Interviewer: The target is the transcriptional regulator TrmB from Candidatus Roizmanbacteria: MKKILKKIGLTDNEAKLYIVALRNGPVTITTLAKNAGIKRTTTYSCVSNLKEKGLLSEGKIQKEKIYKAVDPDVLIDIVKTNQEKWHECQKELETIVPQLKAVINNKANISKIEIYEGLKIYGI

The starting nanobody, numbered sequentially along its chain, is: QVQLVESGGGLVQVGGSLRLSCVVSGSVDNIQFMGWYRQAPGKRREMVADIFSSGNIRYAGSVKGRFTISRDNAKKTSYLQMNNVKPEDTGVYYCRLIAFDMYWGQGTQVTVSS

Computed backbone of the complex, before any changes:
């Protein structure tokens, strides 16, 4: 379970916290931190990141903030988005590779010029 | 009670434009994000675009550059501007709201014809 969550881009701590939220239902930061074995300060940042990824939701009960795991089907959406991103990245890279190769060739040419310029030509 | 009502669906020609709206009615606090999903016959529902309360936006690769999601927080409304539509954009478009709970709309049909 944690292994696949890390493959899709969650940190080790984020994966642990998401799993705790799935198992326990709505929980406070204190309960998340305790059950995951993670420092409170680290838990705050992980929760913020999980919310921004759409994996945790925030609510209130009696003025206290509580957090709940969002439906795991959202994980499929994250993976699909990443697949499309990598596909687009591949297409762009294929058009840029010749330019990148030219940078290598220009560096080699510059190096040869510097070596040649460093030599004194004597003679006739 | 919370209800999501989509509007703006219909028939549109390839290359055309369509604007979908989703209005949230009822009392809901801490809207984290609103999004648009679509489902073609015989396929699973897929994400099209999400807009987070932070202002961050996420698009499916197949619609990036053609569709624009926006929201009006005062009206509790999300919009999906669909430009340069393609036949593969045909399907039922659903609004989704995530606050503490998750809510879905009833869906609106978009049909792209040549």
């Amino acid at each position: 379970m944690k292994k696949i969550l890390k493959k899709i881009g969650l940190t080790d701590n984020e994966a642990k916290l998401y799993i705790v939220a799935l198992r326990n239902g709505p929980v406070t930061i204190t309960t998340l931190a305790k059950n995951a074995g993670i420092k409170r300060t680290t838990t705050y940042s992980c929760v913020s990141n999980l919310k921004e990824k759409g994996l945790l939701s925030e609510g209130k009960i009696q003025k206290e903030k509580i957090y709940k795991a969002v439906d795991p089907d959202v994980l499929i959406d994250i993976v699909k988005t990443n697949q499309e991103k990598w596909h687009e990245c591949q297409k762009e890279l294929e058009t840029i590779v010749p330019q990148l190769k030219a940078v290598i060739n220009n560096k080699a040419n510059i190096s040869k010029i510097e070596i040649y310029e460093g030599l004194k030509i004597y003679g006739i | 009670q919370v209800q999501l009502v989509e509007s703006g669906g219909g028939l549109v020609q390839v290359g055309g434009s369509l604007r979908l709206s989703c209005v949230v009615s009822g009392s809901v606090d801490n809207i984290q994000f609103m999004g648009w999903y679509r489902q073609a016959p015989g396929k699973r529902r897929e994400m099209v675009a999400d807009i987070f309360s932070s202002g961050n936006i996420r698009y499916a690769g197949s619609v990036k550059g053609r569709f624009t999601i926006s929201r009006d927080n005062a009206k509790k409304t999300s919009y999906l501007q669909m430009n340069n539509v393609k036949p593969e954009d045909t399907g039922v478009y659903y609004c989704r709201l995530i606050a503490f709970d998750m809510y879905w709309g009833q869906g609106t049909q978009v049909t792209v014809s040549s």

Designer: All structures and binding effects here are computed, not measured.

Interviewer: What does aspartate in place of the binder's Asn56 do?

Designer: Predicted affinity decreases sharply. Asn56, in CDR2, hydrogen-bonds to target Glu52, and the mutant has no reliable bound model. A negative charge probably repels that glutamate, so asparagine stays.

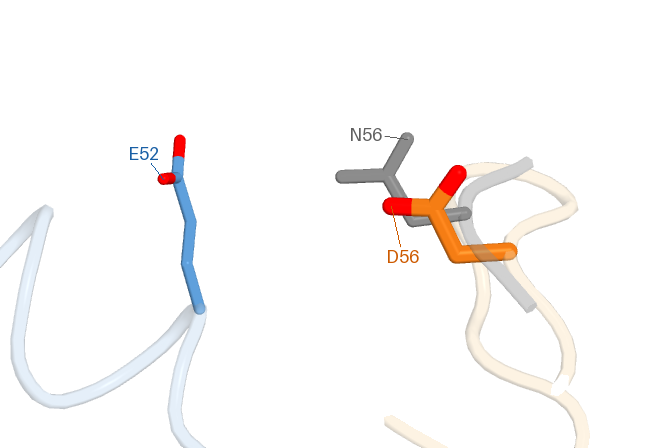
Aspartate (orange) in place of binder Asn56 (gray), with target Glu52 (blue). Each close-up shows one of several predicted models, with close polar atoms joined by dashes; a bond that most other predictions lack is treated as absent in the text.

Interviewer: And threonine in place of Arg96, in CDR3?

Designer: That brings a large predicted loss. Arg96 only grazes target Val74 and Asp77, and the mutant cannot be placed with confidence. Such light contacts don't explain the loss, though positive charge may matter near this acidic stretch.

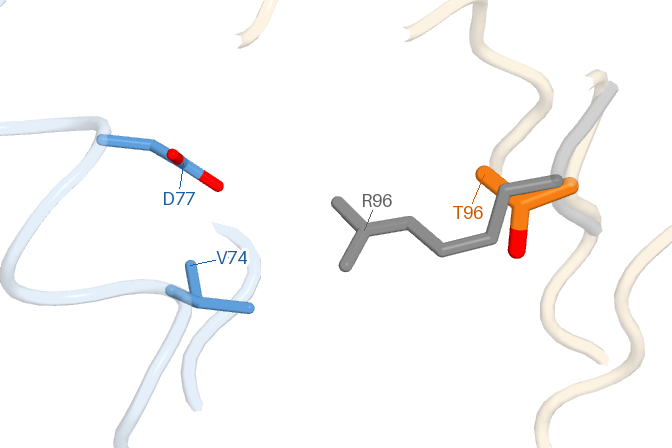
Threonine in place of binder Arg96, overlaid on the earlier pose, with target Val74 and Asp77.

Interviewer: What about isoleucine in place of Phe100, also in CDR3?

Designer: The calculation strongly disfavors it. Phe100 rests against target Pro26, Glu58, Gly59, Ile66 and Lys68, while its backbone hydrogen-bonds to Ser57 and Lys68. The mutant's placement is uncertain; a smaller, branched side chain probably cannot cover the same surface as the flat ring.

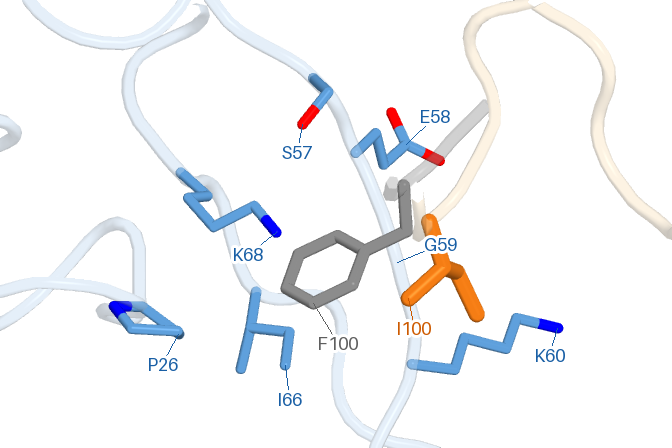
Isoleucine in place of binder Phe100, overlaid on the earlier pose, with target Pro26, Glu58, Ile66 and Lys68.

Interviewer: And tyrosine in place of Phe100?

Designer: Predicted affinity decreases, though less severely, and again no dependable arrangement emerges. Keeping the ring may help, but the added hydroxyl seems to suit this site poorly. Phenylalanine stays.

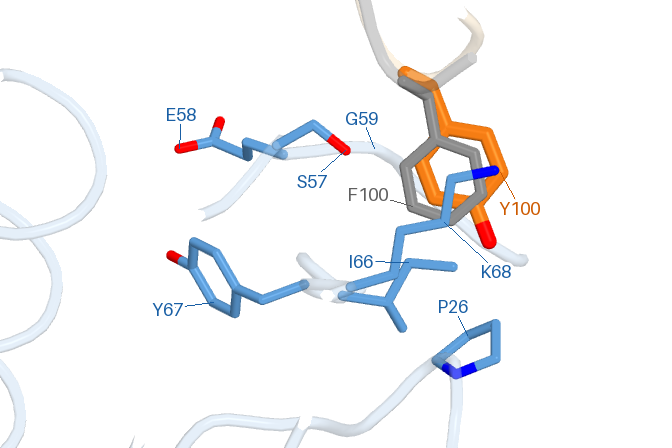
Tyrosine in place of binder Phe100, with target Pro26, Ile66, Tyr67 and Lys68.

Interviewer: How does leucine in place of Gln32, in CDR1, fare?

Designer: The modelled interface improves. Glutamine hydrogen-bonds to the target backbone at Leu56 and Glu58 and leans on Ser57; leucine instead settles against Lys51 and Gly54. Elsewhere, binder Lys64 gains a salt bridge to target Glu88, and the backbone of binder Ala99 hydrogen-bonds to target Ser57. Leucine's shape may let the nanobody seat better. This becomes the best design so far.

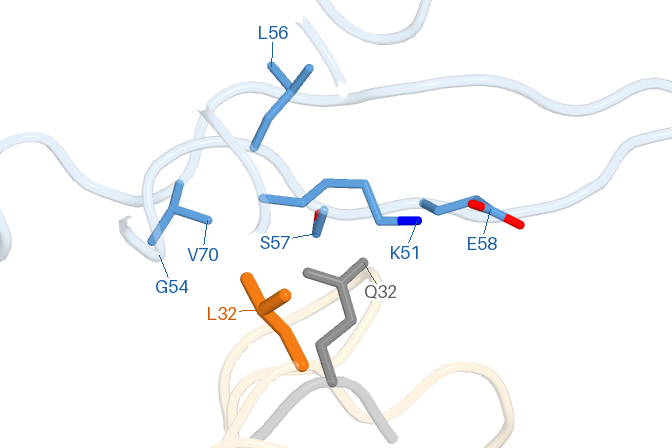
Leucine in place of binder Gln32, with target Lys51, Gly54, Leu56, Ser57 and Glu58.

Interviewer: On that design, what does aspartate in place of Asn30 do?

Designer: It is computed to be unfavorable. This CDR1 asparagine only brushes target Glu58 and Gly59. Aspartate puts a negative charge near that glutamate, so repulsion is the likely cost.

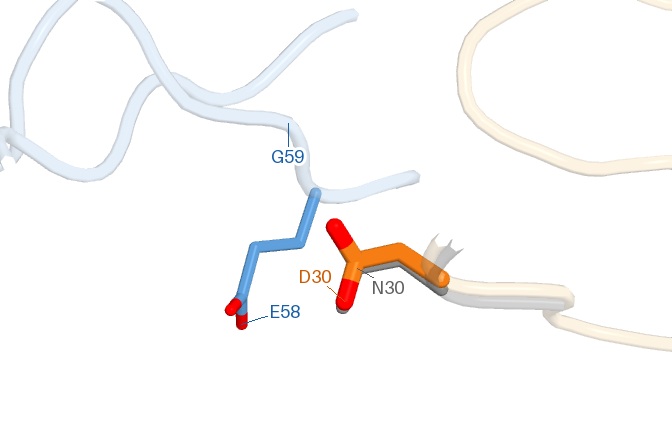
Aspartate in place of binder Asn30, with target Glu58 and Gly59.

Interviewer: What about leucine in place of Arg58, in CDR2?

Designer: The predicted loss is large. Arginine makes only glancing contact with target Lys53, Val74 and Ile78, and the mutant has no trustworthy bound model. Arginine's reach or charge may matter, but the contacts don't settle why.

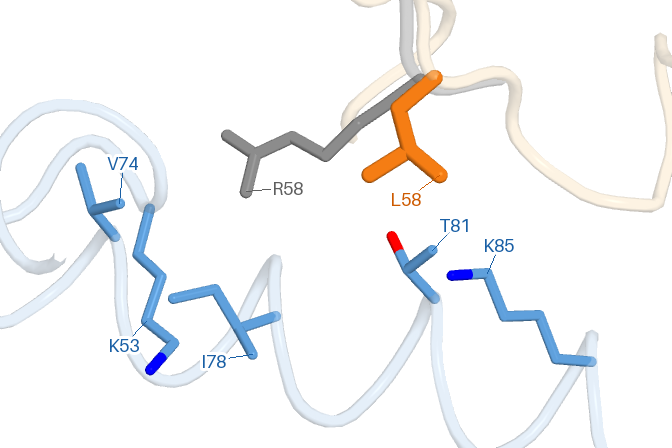
Leucine in place of binder Arg58, overlaid on the earlier pose, with target Lys53, Val74, Ile78 and Thr81.

Interviewer: And phenylalanine in place of Ser54, in the same loop?

Designer: Predicted affinity decreases steeply. Serine hydrogen-bonds to target Glu52, whereas the mutant cannot be positioned reliably. Phenylalanine lacks the hydroxyl and may be too bulky here.

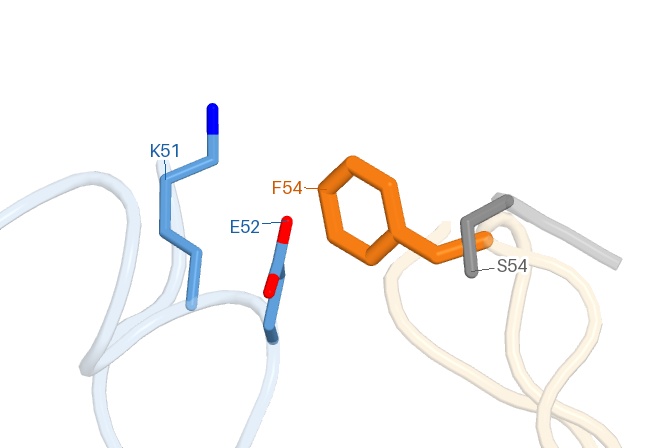
Phenylalanine in place of binder Ser54, with target Lys51 and Glu52.

Interviewer: What happens with alanine in place of Ile98, in CDR3?

Designer: Predicted affinity is essentially unchanged. Isoleucine sits against target Val70, while alanine keeps no consistent contact. Binder Arg58 gains a hydrogen bond to the backbone of target Lys53, which may compensate. The change isn't carried forward.

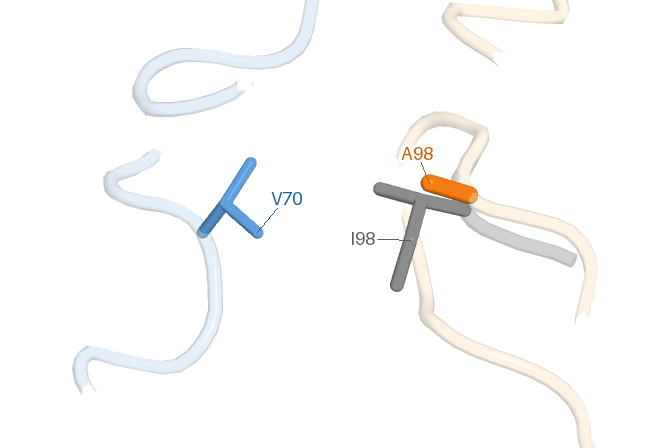
Alanine in place of binder Ile98, with target Val70.

Interviewer: And tyrosine in place of Phe52, in CDR2?

Designer: The modelled interface deteriorates. Phenylalanine lies against target Lys53 and Gly54; tyrosine keeps only Gly54, and binder Asn56 loses its hydrogen bond to target Glu52. Accommodating the hydroxyl may shift the loop.

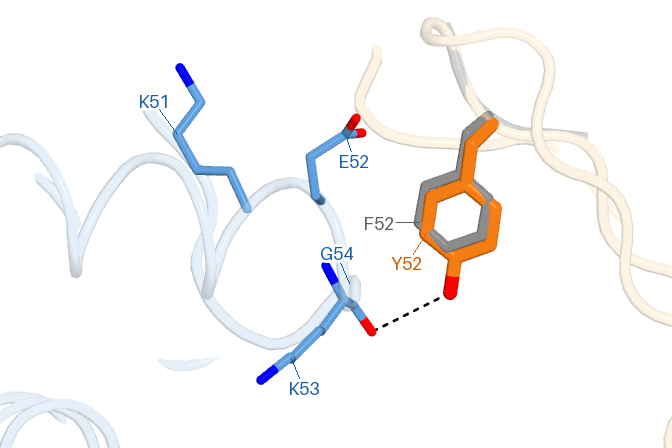
Tyrosine in place of binder Phe52, with target Glu52, Lys53 and Gly54.

Interviewer: How about asparagine in place of the binder's Leu32?

Designer: That is disfavored by the calculation. Asparagine rests on target Ser57 instead of Lys51 and Gly54. Binder Lys64 and Arg96 lose their salt bridges to target Glu88 and Asp77, respectively, and binder Ala99 loses its backbone bond to target Ser57. This position seems to influence how the whole nanobody sits.

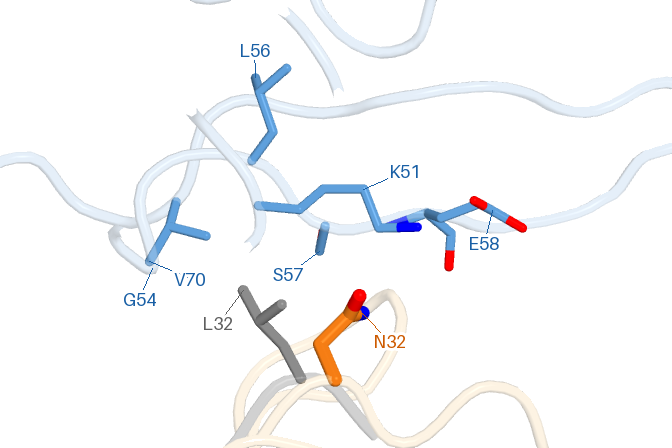
Asparagine in place of binder Leu32, with target Lys51, Gly54 and Ser57.

Interviewer: What does arginine in place of the binder's Phe100 do?

Designer: It gives a large predicted loss. The ring's broad contact around target Pro26 and Ile66 gives way to an uncertain placement. A flexible, charged chain probably packs poorly there and may repel target Lys68.

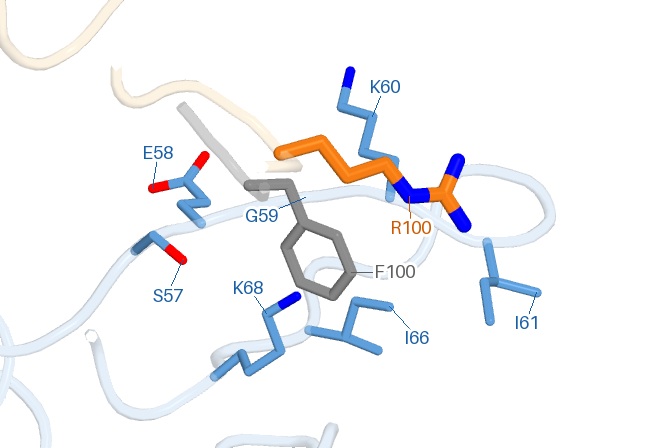
Arginine in place of binder Phe100, overlaid on the earlier pose, with target Glu58, Ile66 and Lys68.

Interviewer: And methionine in place of the binder's Leu32?

Designer: It is computed to be highly unfavorable. No credible arrangement replaces leucine's fit against target Lys51 and Gly54. Since methionine is also hydrophobic, leucine's branched shape appears to matter. Leucine stays.

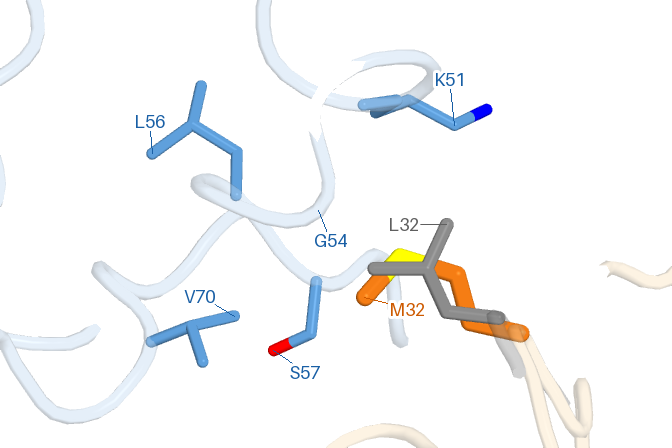
Methionine in place of binder Leu32, with target Lys51, Gly54 and Ser57.

Interviewer: What about threonine in place of the binder's Ile98?

Designer: The change is computed to be about neutral. Threonine keeps the contact with target Val70. Binder Arg58 gains a hydrogen bond to the backbone of target Lys53, perhaps offsetting the lost salt bridges from binder Lys64 and Arg96 to target Glu88 and Asp77. Isoleucine is retained.

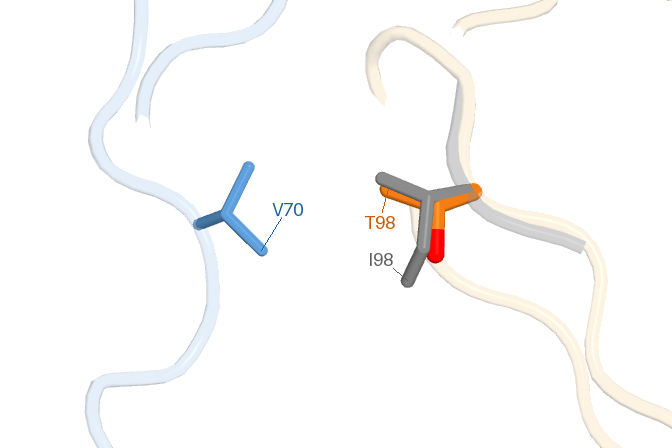
Threonine in place of binder Ile98, with target Val70.

Interviewer: And methionine in place of the binder's Arg96?

Designer: Predicted affinity decreases greatly. In the best design so far, Arg96 forms a salt bridge with target Asp77; the mutant has no convincing bound model. Methionine offers length but, like threonine, no charge, suggesting that charge is what counts.

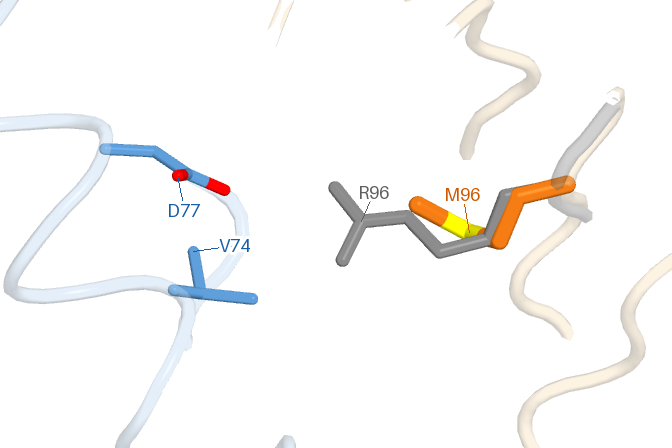
Methionine in place of binder Arg96, overlaid on the earlier pose, with target Val74 and Asp77.

Interviewer: How does glutamine in place of Met102, in CDR3, fare?

Designer: There is a predicted gain. Methionine lies against target Asp71, which glutamine only skims. Binder Arg96 switches its salt bridge from target Asp77 to Asp73, binder Arg58 gains a hydrogen bond to the backbone of target Lys53, and binder Asn56 loses its bond to target Glu52. A polar amide may suit this acidic patch better, though the rearrangement could also contribute. Gln102 joins Leu32 in the best design so far.

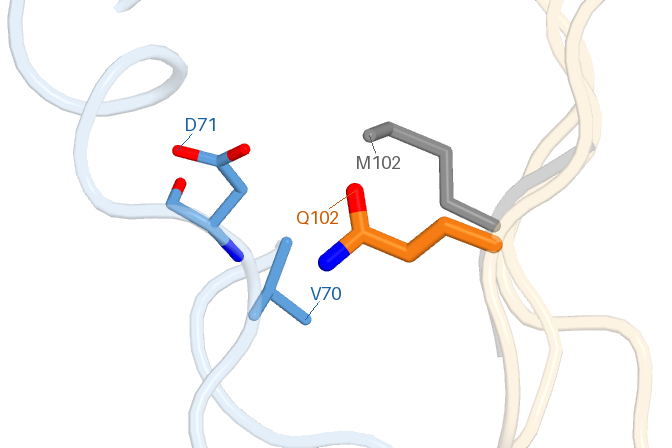
Glutamine in place of binder Met102, with target Val70 and Asp71.

Interviewer: What about glycine in place of Tyr59, in CDR2?

Designer: Predicted affinity increases. Both residues have only faint contact with target Thr81. Binder Arg96 gains a salt bridge to target Asp71, while binder Tyr37 stops packing against target Asp77. Local contacts don't explain the gain, though a more flexible backbone might let the nanobody adjust. The change is kept.

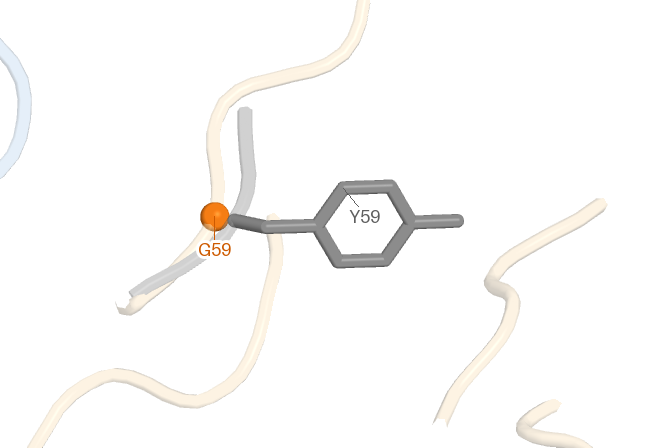
Glycine in place of binder Tyr59, with no target residue close enough to be drawn.

Interviewer: Which design is best overall?

Designer: The one with leucine in place of Gln32, glycine in place of Tyr59 and glutamine in place of Met102. The calculation strongly favors it over the start, and its interface is predicted with confidence.

Its sequence is: QVQLVESGGGLVQVGGSLRLSCVVSGSVDNILFMGWYRQAPGKRREMVADIFSSGNIRGAGSVKGRFTISRDNAKKTSYLQMNNVKPEDTGVYYCRLIAFDQYWGQGTQVTVSS

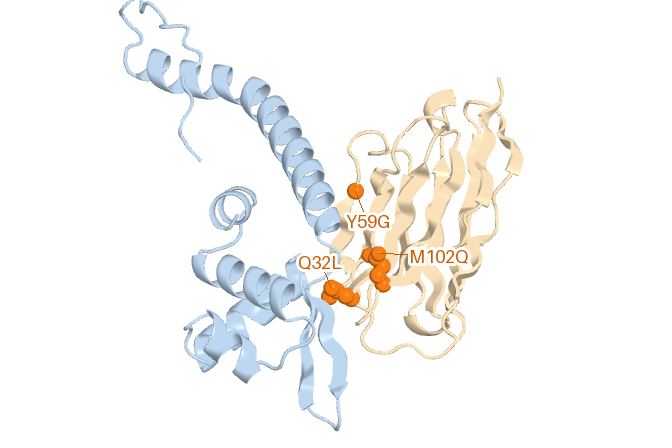
The whole final complex, with the target pale blue, the binder pale orange and the changed binder residues Leu32, Gly59 and Gln102 as orange spheres.

Interviewer: So what does this target want from a binder?

Designer: The predictions favor closely fitting nonpolar side chains at particular spots. Binder Phe100 covers the surface around target Pro26, Ile66 and Lys68, supported by backbone hydrogen bonds and a salt bridge from binder Asp101 to that lysine. Binder Leu32, Phe33 and Phe52 gather around target Gly54.

Along the target's acidic stretch, they favor positive or neutral polar partners: binder Arg96 for Asp71 and Asp73, binder Lys64 for Glu88, and hydrogen bonds from binder Tyr37 and Gln102 to target Asp77 and Asp71 in the final model. Arginine is also preferred at binder position 58, reaching target Lys53 and Thr81, as are serine at 54 and glycine at 59. Position 98 tolerates smaller side chains.

The predictions disfavor aspartate at binder positions 30 and 56, near target glutamates, as well as uncharged replacements for Arg58 or Arg96 and a bulky ring at 54. Even similar side chains, such as tyrosine at 52 or 100 and methionine at 32, lower predicted affinity, so exact shape seems to matter as much as chemical class.